# Interface changes in a nanobody designed against a VRR-NUC domain-containing protein

The target was a VRR-NUC domain-containing protein from Pseudomonadota.

Target sequence: MRESKIEAYLVQRVKALGGEVRKVKWIGRNSAPDRIVMLPDNTFWAELKATGEKPTAAQIREHKRMRDMGQRVEVIDSIERIEELLG

Starting nanobody, numbered sequentially rather than by an antibody scheme: QVQLQESGGGLVQAGGSLRLSCAASGSISDDINLGWYRQAPGKLRELVAAIAFLGRPTYADSVKGRFTISRDNAKNTVYLQMNSLKAEDTAVYYCNALYIENDEEYDYWGQGTQVTVSS

Predicted structure:
């Protein structure tokens, strides 16, 4: 499944739950997660991938830096993973 | 660019039924996600029903068992069958289409159709 389909599913599901979701880019820096998902008591950064694809080495390093600062970063490559994350 | 046109709203007695239609036109991805939202005066817009590109429906708790969302991909149309209507269903109903193409999010809304449920 293409990344864009998985991303659009995430956006629709978060909005259907009354949440907010925004596309993310760092300015002057690479490897930002694709989105931030904001729900009451369920906020996380989302890295979207096509089915079975993995983050790049640069993305893995950035995600670790973010997690070390207490951020929740989720790698999502399936519709099923989205449903697990949103409950 | 996608244009959305709602139809099928109107005045109906409590306990009655209506079927809303939303025709999508313009440049459409096969994988659009479609939904219905509603807004009563003085209230926030709320989800009524959504149907993803895989055909999996989601409903607000207040309409479960009474409303059914469906889509006809051949006609690029989404439907909302509303049964057992109640006064609290009175609102403007908006069609929504959402998809992502070329790393851009497209989030289109129709102009709305009024549904009024009288007792």
């Amino acid at each position: 499944m293409r990344e864009s389909k998985i991303e659009a599913y995430l956006v629709q599901r978060v909005k259907a739950l009354g949440g907010e979701v925004r596309k993310v880019k760092w300015i002057g820096r690479n490897s930002a997660p694709d989105r931030i998902v904001m729900l009451p008591d369920n906020t996380f950064w989302a890295e979207l991938k096509a089915t079975g694809e993995k983050p790049t080495a640069a993305q893995i390093r950035e995600h670790k830096r973010m997690r070390d600062m207490g951020q929740r970063v989720e790698v999502i490559d399936s519709i099923e993973r989205i449903e697990e994350l949103l409950g | 660019q996608v244009q959305l046109q709602e139809s099928g709203g109107g005045l109906v007695q409590a306990g009655g039924s209506l079927r809303l239609s939303c025709a999508a036109s313009g440049s459409i991805s096969d994988d659009i996600n479609l939904g219905w939202y509603r807004q009563a005066p003085g209230k926030l817009r709320e989800l009524v029903a959504a149907i993803a590109f895989l055909g999996r429906p989601t409903y607000a708790d207040s309409v479960k068992g009474r409303f059914t969302i469906s889509r006809d991909n051949a006609k690029n149309t989404v439907y909302l069958q509303m049964n057992s209507l109640k006064a609290e269903d009175t609102a403007v109903y908006y069609c929504n289409a959402l998809y992502i193409e070329n790393d851009e999010e497209y989030d289109y809304w129709g102009q709305g159709t009024q549904v009024t449920v009288s007792s």

All structures and binding effects described here were computed, and would need to be confirmed by experiment.

## The three CDR loops

The first candidate combined L54E in CDR2 with Y99F in CDR3 and scored above the starting design. The original nanobody had no reliable placement on the target. With the changes, E54 rested against target I79 and F99 grazed target A8. Neither change was tested alone, so the gain belonged to the pair, and both were carried forward.

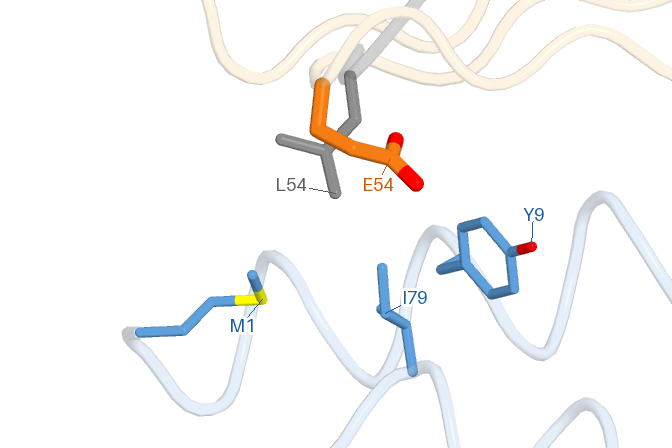
Binder change L54E is shown near target M1, Y9 and I79, with the old side chain in gray, the new one in orange and target residues in blue. Here and below, any dashes link polar atoms that lie close in one sampled model; a bond that most other predictions lack is treated as absent in the text.

D103G, in CDR3, gave a predicted loss against the best design so far and was set aside. D103 had only brushed target K23, yet with glycine the complex could not be modelled with confidence. So light a contact did not readily explain the result.

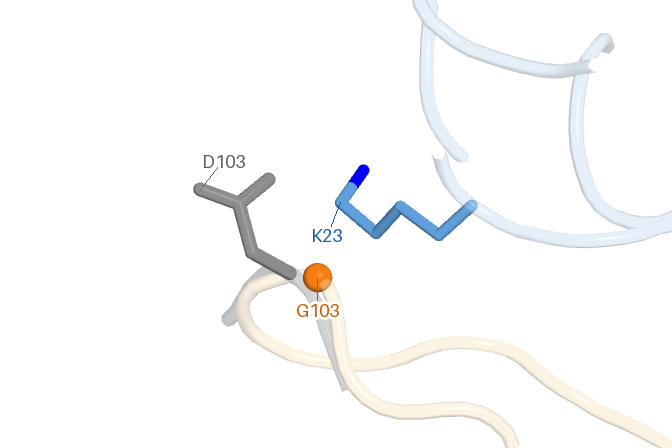
Binder change D103G is shown with target K23.

The CDR1 change D30E scored about level with the best design so far and was not adopted. Aspartate had made marginal contact with target K5, and the longer glutamate found no consistent partner. In this design there was apparently little to lose.

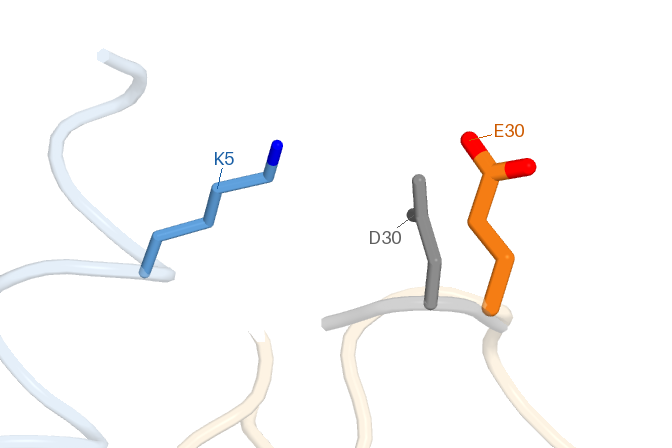
Binder change D30E is shown with target K5.

For E105D, in CDR3, the predicted effect was strongly negative. E105 had formed salt bridges with target K15, in a helix, and target R35, in a strand, whereas the variant had no dependable binding mode. Aspartate keeps the charge but is one methylene shorter, which suggested that reach mattered here. Glutamate stayed.

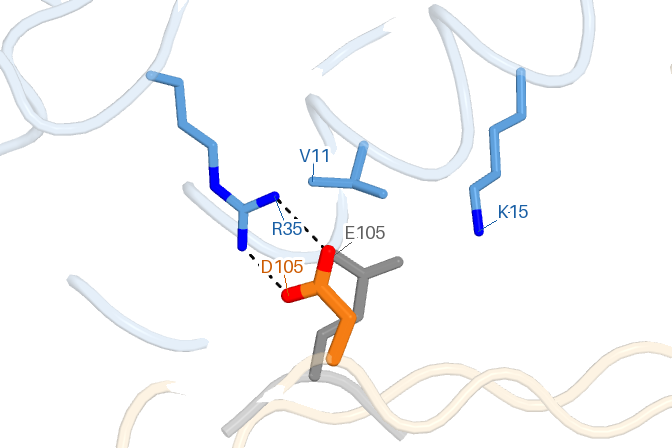
Binder change E105D is shown with target V11, K15 and R35.

## CDR1 and the target's N-terminal region

A candidate pairing D31E in CDR1 with D103Q in CDR3 underperformed in silico and was dropped. D31 had formed a salt bridge with target R2 and leaned on target K5, while D103 lay at the edge of target K23. The variant's placement was uncertain. Either the longer acid at 31 or the missing charge at 103 could have been responsible.

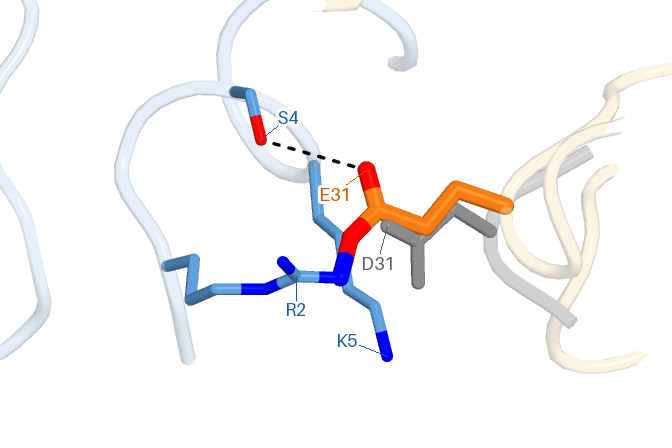
Binder change D31E is shown with target R2, S4 and K5.

D31G, made alone, produced a predicted gain and was carried forward. Glycine gave up the salt bridge and only skimmed target R2, K5 and A8, but its neighbours took over: binder S29 gained a hydrogen bond to target R2, and binder D30 a salt bridge with target K5. Removing the side chain may have given CDR1 the room or backbone freedom to meet these basic residues more favorably.

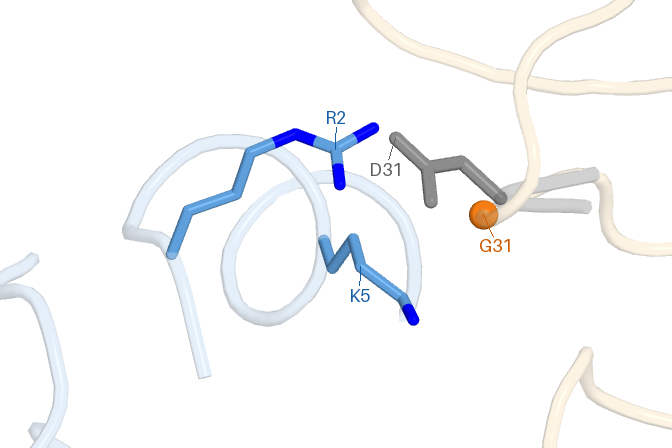
Binder change D31G is shown with target R2 and K5.

The next candidate carried N33S in CDR1, I51L in CDR2 and E105M in CDR3, and it scored far below the best design so far. N33 had rested against target Q12, I51 had just reached the same residue, and E105 had bridged target K15 and R35. No reliable complex emerged, and none of the changes was kept. Uncharged methionine cannot form salt bridges, making E105M a plausible cause, although the other changes may have contributed.

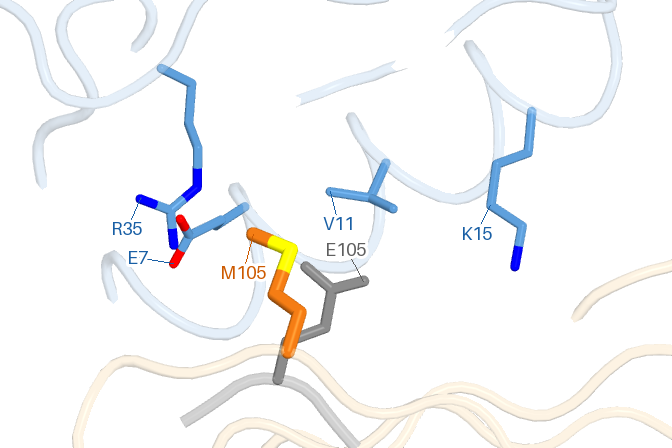
Binder change E105M is shown with target E7, V11, K15 and R35.

S29G in CDR1, together with the CDR3 reversion F99Y, had a negative predicted effect and was not retained. Glycine lost the serine's hydrogen bond to target R2, while tyrosine grazed target A8 much as phenylalanine had. Elsewhere, binder R56 stopped packing against target E83. The contacts pointed more toward position 29 than 99, but the two were not separated.

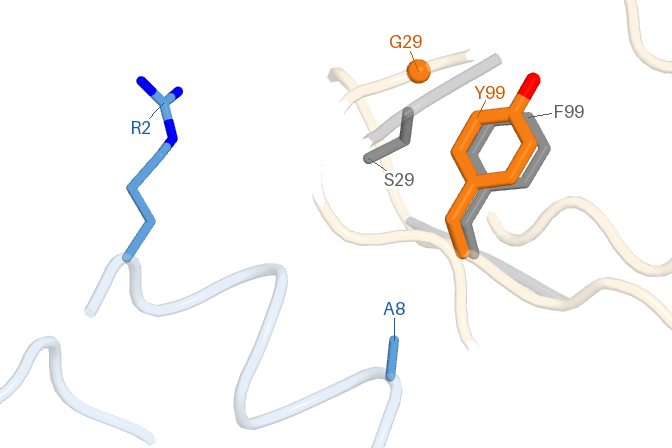
Binder changes S29G and F99Y are shown with target R2 and A8.

## The helix face and its charged flanks

Combining R56I and T58I in CDR2 with D103G in CDR3 gave a large predicted gain, and this candidate became the best design so far. R56 had formed a salt bridge with target E83 but also sat near the like charge of target R13, to which T58 was hydrogen-bonded. In the shifted pose that followed, I56 lay against target Y9 and I79, and I58 against target Y9, Q12 and R13. Isoleucine plausibly suited this surface, where an aromatic ring and the carbon stems of polar side chains offer nonpolar contact.

In CDR3, D103 had by this stage paired with target K23 while lying close to the acidic target E7. G103 instead made a backbone hydrogen bond to target R35. The shift also brought hydrogen bonds from binder D30 to target K5 and from binder N33 to target Q12, and set framework L47 against that glutamine. Binder S29 and L34 lost their hydrogen bonds to target R2 and Q12, respectively, and binder A52 left target Y9. Added packing and relief of charge repulsion may both have helped, but this candidate alone could not apportion the credit.

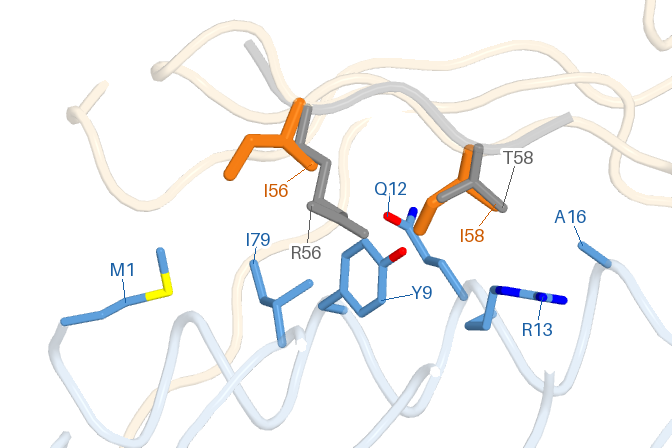
Binder changes R56I and T58I are shown with target M1, Y9, Q12, R13, A16 and I79, with the old binder laid onto the new pose.

A candidate with D30G, I58L and G103Q, one change in each CDR, underperformed heavily in silico and was discarded. It could not be placed on the target with confidence. The changes removed the acid that bridged target R2 and K5, altered the branching of the side chain on target Y9, Q12 and R13, and added bulk where the backbone bonded to target R35. Any of these could have mattered.

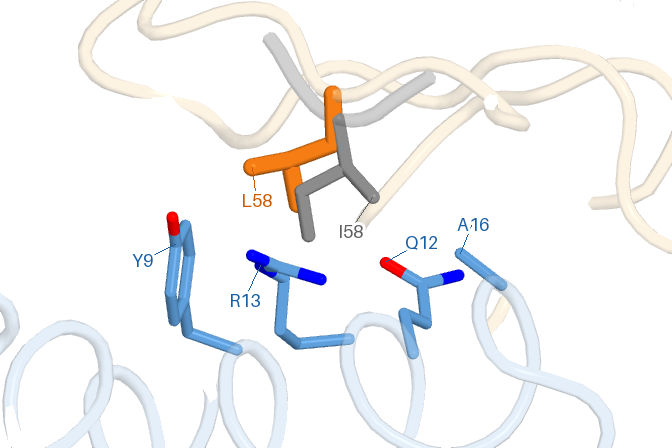
Binder change I58L is shown with target Y9, Q12, R13 and A16, with the variant laid onto the earlier design's pose.

E105F, in CDR3, scored far below the best design so far. Glutamate had lain along target V11 and R35 and formed a salt bridge with the arginine, whereas phenylalanine left the binding mode unresolved. An aromatic ring apparently could not stand in for a long acid, so E105 remained.

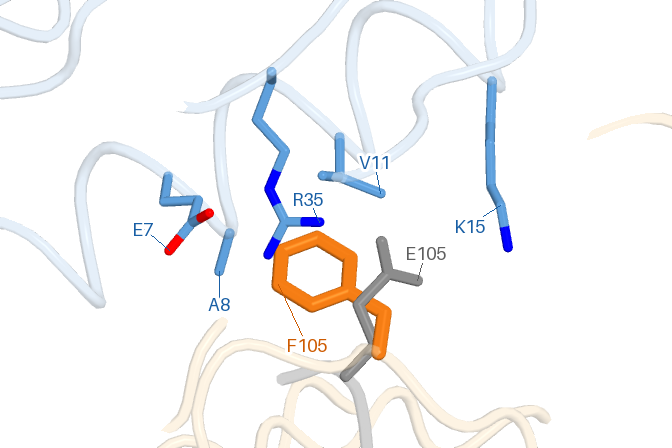
Binder change E105F is shown with target E7, A8, V11, K15 and R35.

With D30A, in CDR1, the predicted loss was large, and aspartate was kept. D30 had formed salt bridges with target R2 and K5, plus a backbone hydrogen bond to the lysine. Alanine held no lasting contact, and new packing between binder A50 and target Q12 did not compensate. Position 30, peripheral when D30E was tried, seemed to have become an anchor in the newer pose.

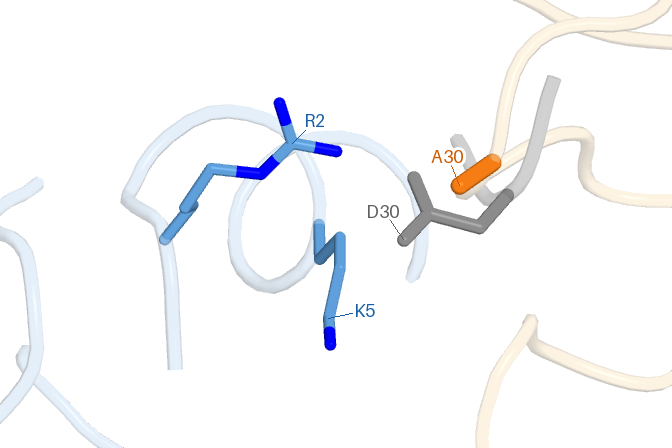
Binder change D30A is shown with target R2 and K5.

The CDR3 reversion G103D had a strongly negative predicted effect and was rejected. Glycine had bonded through its backbone to target R35, while aspartate yielded no trustworthy pose, perhaps through crowding or repulsion from target E7. This comparison isolated the value of G103 in the current design. Because D103G had been unfavorable earlier, its benefit appeared to depend on the other changes made since.

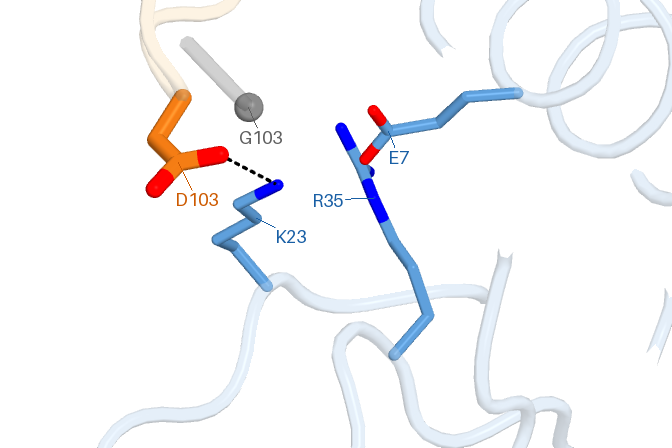
Binder change G103D is shown with target E7, K23 and R35.

L98F, also in CDR3, outperformed the best design so far in silico and was carried forward. Leucine had covered target A8 and Q12, and phenylalanine reached target V11 as well. The larger ring probably filled more of the nonpolar surface beside the small alanine. The gain came even though binder N33 no longer packed against target Q12, nor binder E105 against target V11.

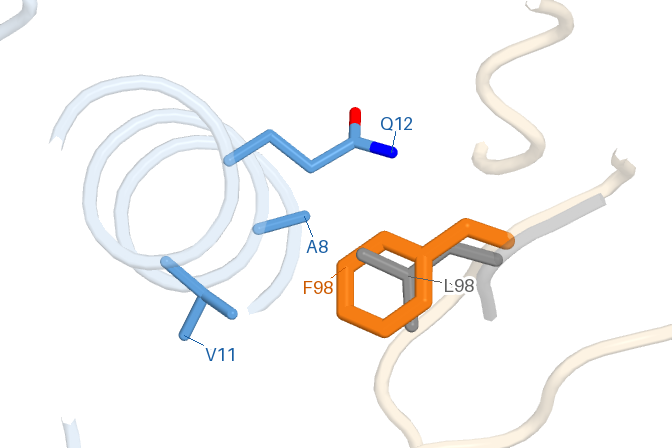
Binder change L98F is shown with target A8, V11 and Q12.

## The CDR2 side of the interface

Together, I58Q and Y59L brought a large predicted loss, and neither was kept. Q58 hydrogen-bonded to target R13 and lay against it and target A16, but gave up the isoleucine's contacts with target Y9 and Q12. L59 lost the tyrosine's faint contact with target A16. As the nanobody shifted, binder N33, A52 and F53 settled against target Q12, Y9 and M1, respectively. However, the hydrogen bonds from binder D30 and N33 disappeared, as did the contact of binder L47 with target Q12. Poorer nonpolar coverage at 58 was a likely cause, though it was not isolated.

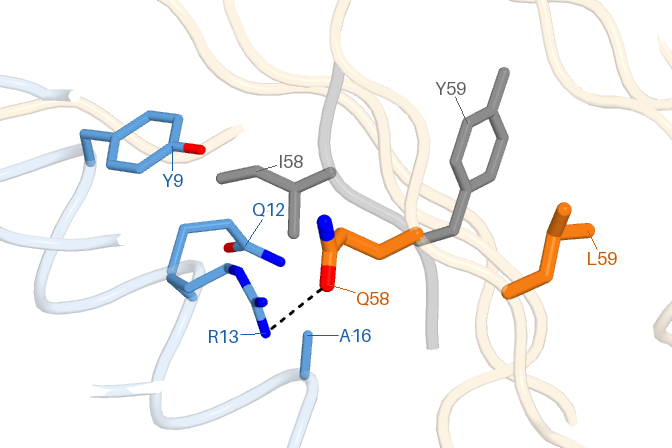
Binder changes I58Q and Y59L are shown with target Y9, Q12, R13 and A16.

The charge reversal E54K scored far below the best design so far, leaving glutamate in place. E54 had rested on target K5 and formed a salt bridge with it, whereas lysine lay against target M1. Binder N33, A52 and F53 again gained packing, but binder D30 lost its backbone bond to target K5, and target R35 lost both its bond to binder G103 and its packing with binder E105. A positive charge near target K5 probably unsettled contacts well beyond CDR2.

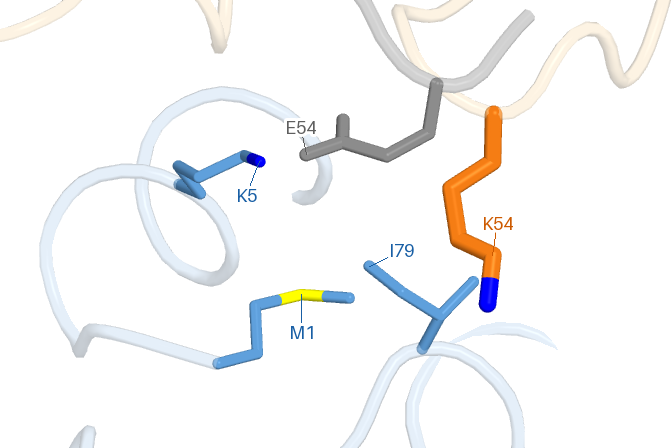
Binder change E54K is shown with target M1, K5 and I79.

For Y59F, the predicted effect was essentially neutral, and tyrosine was retained. Both rings made only glancing contact with target A16, suggesting that the hydroxyl contributed little.

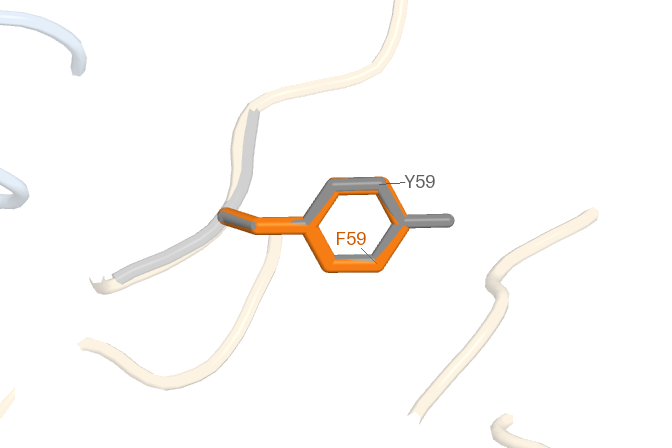
Binder change Y59F is shown with no target residue close enough to be drawn.

## The interface as a whole

The best design overall was the candidate that introduced L98F, which also carried D31G, L54E, R56I, T58I, Y99F and D103G. It scored far above the starting design, and its interface was predicted with confidence.

Final sequence: QVQLQESGGGLVQAGGSLRLSCAASGSISDGINLGWYRQAPGKLRELVAAIAFEGIPIYADSVKGRFTISRDNAKNTVYLQMNSLKAEDTAVYYCNAFFIENGEEYDYWGQGTQVTVSS

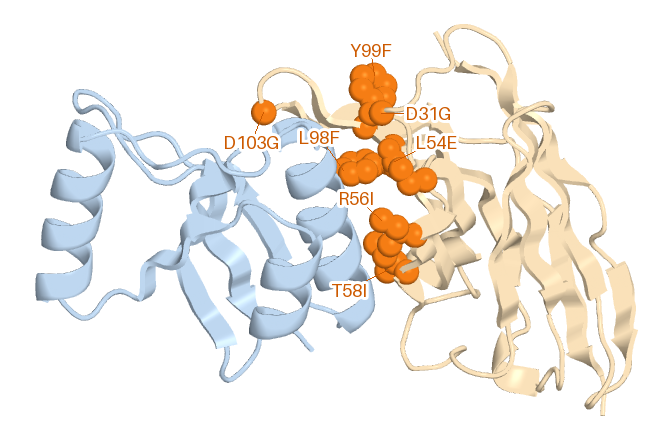
The whole final complex is shown with the target in pale blue, the binder in pale orange and the side chains that differ from the start as orange spheres.

The predictions favored nonpolar side chains along the target's N-terminal helix: binder F98 over target A8, V11 and Q12, binder I56 on target Y9, and binder I58 across target Y9, Q12 and R13. Of these, only F98 was tested alone. Binder L47 and I100 extended the packing, and binder N33 hydrogen-bonded to target Q12. Framework K64 remained near the like charge of target R13, a possible liability that went untested.

Around this core, the predictions favored acids facing the target's basic residues: binder D30 for target R2 and K5, binder E54 for target K5, and binder E105 for target R35. They also favored glycine at binder position 31 and, in the final pose, at 103, where the backbone bonded to target R35. The binder changes they argued against were removing the acid at 30, reversing the charge at 54, restoring aspartate at 103, and making 105 shorter or nonpolar. Less directly, they also argued against replacing I58 with leucine or glutamine.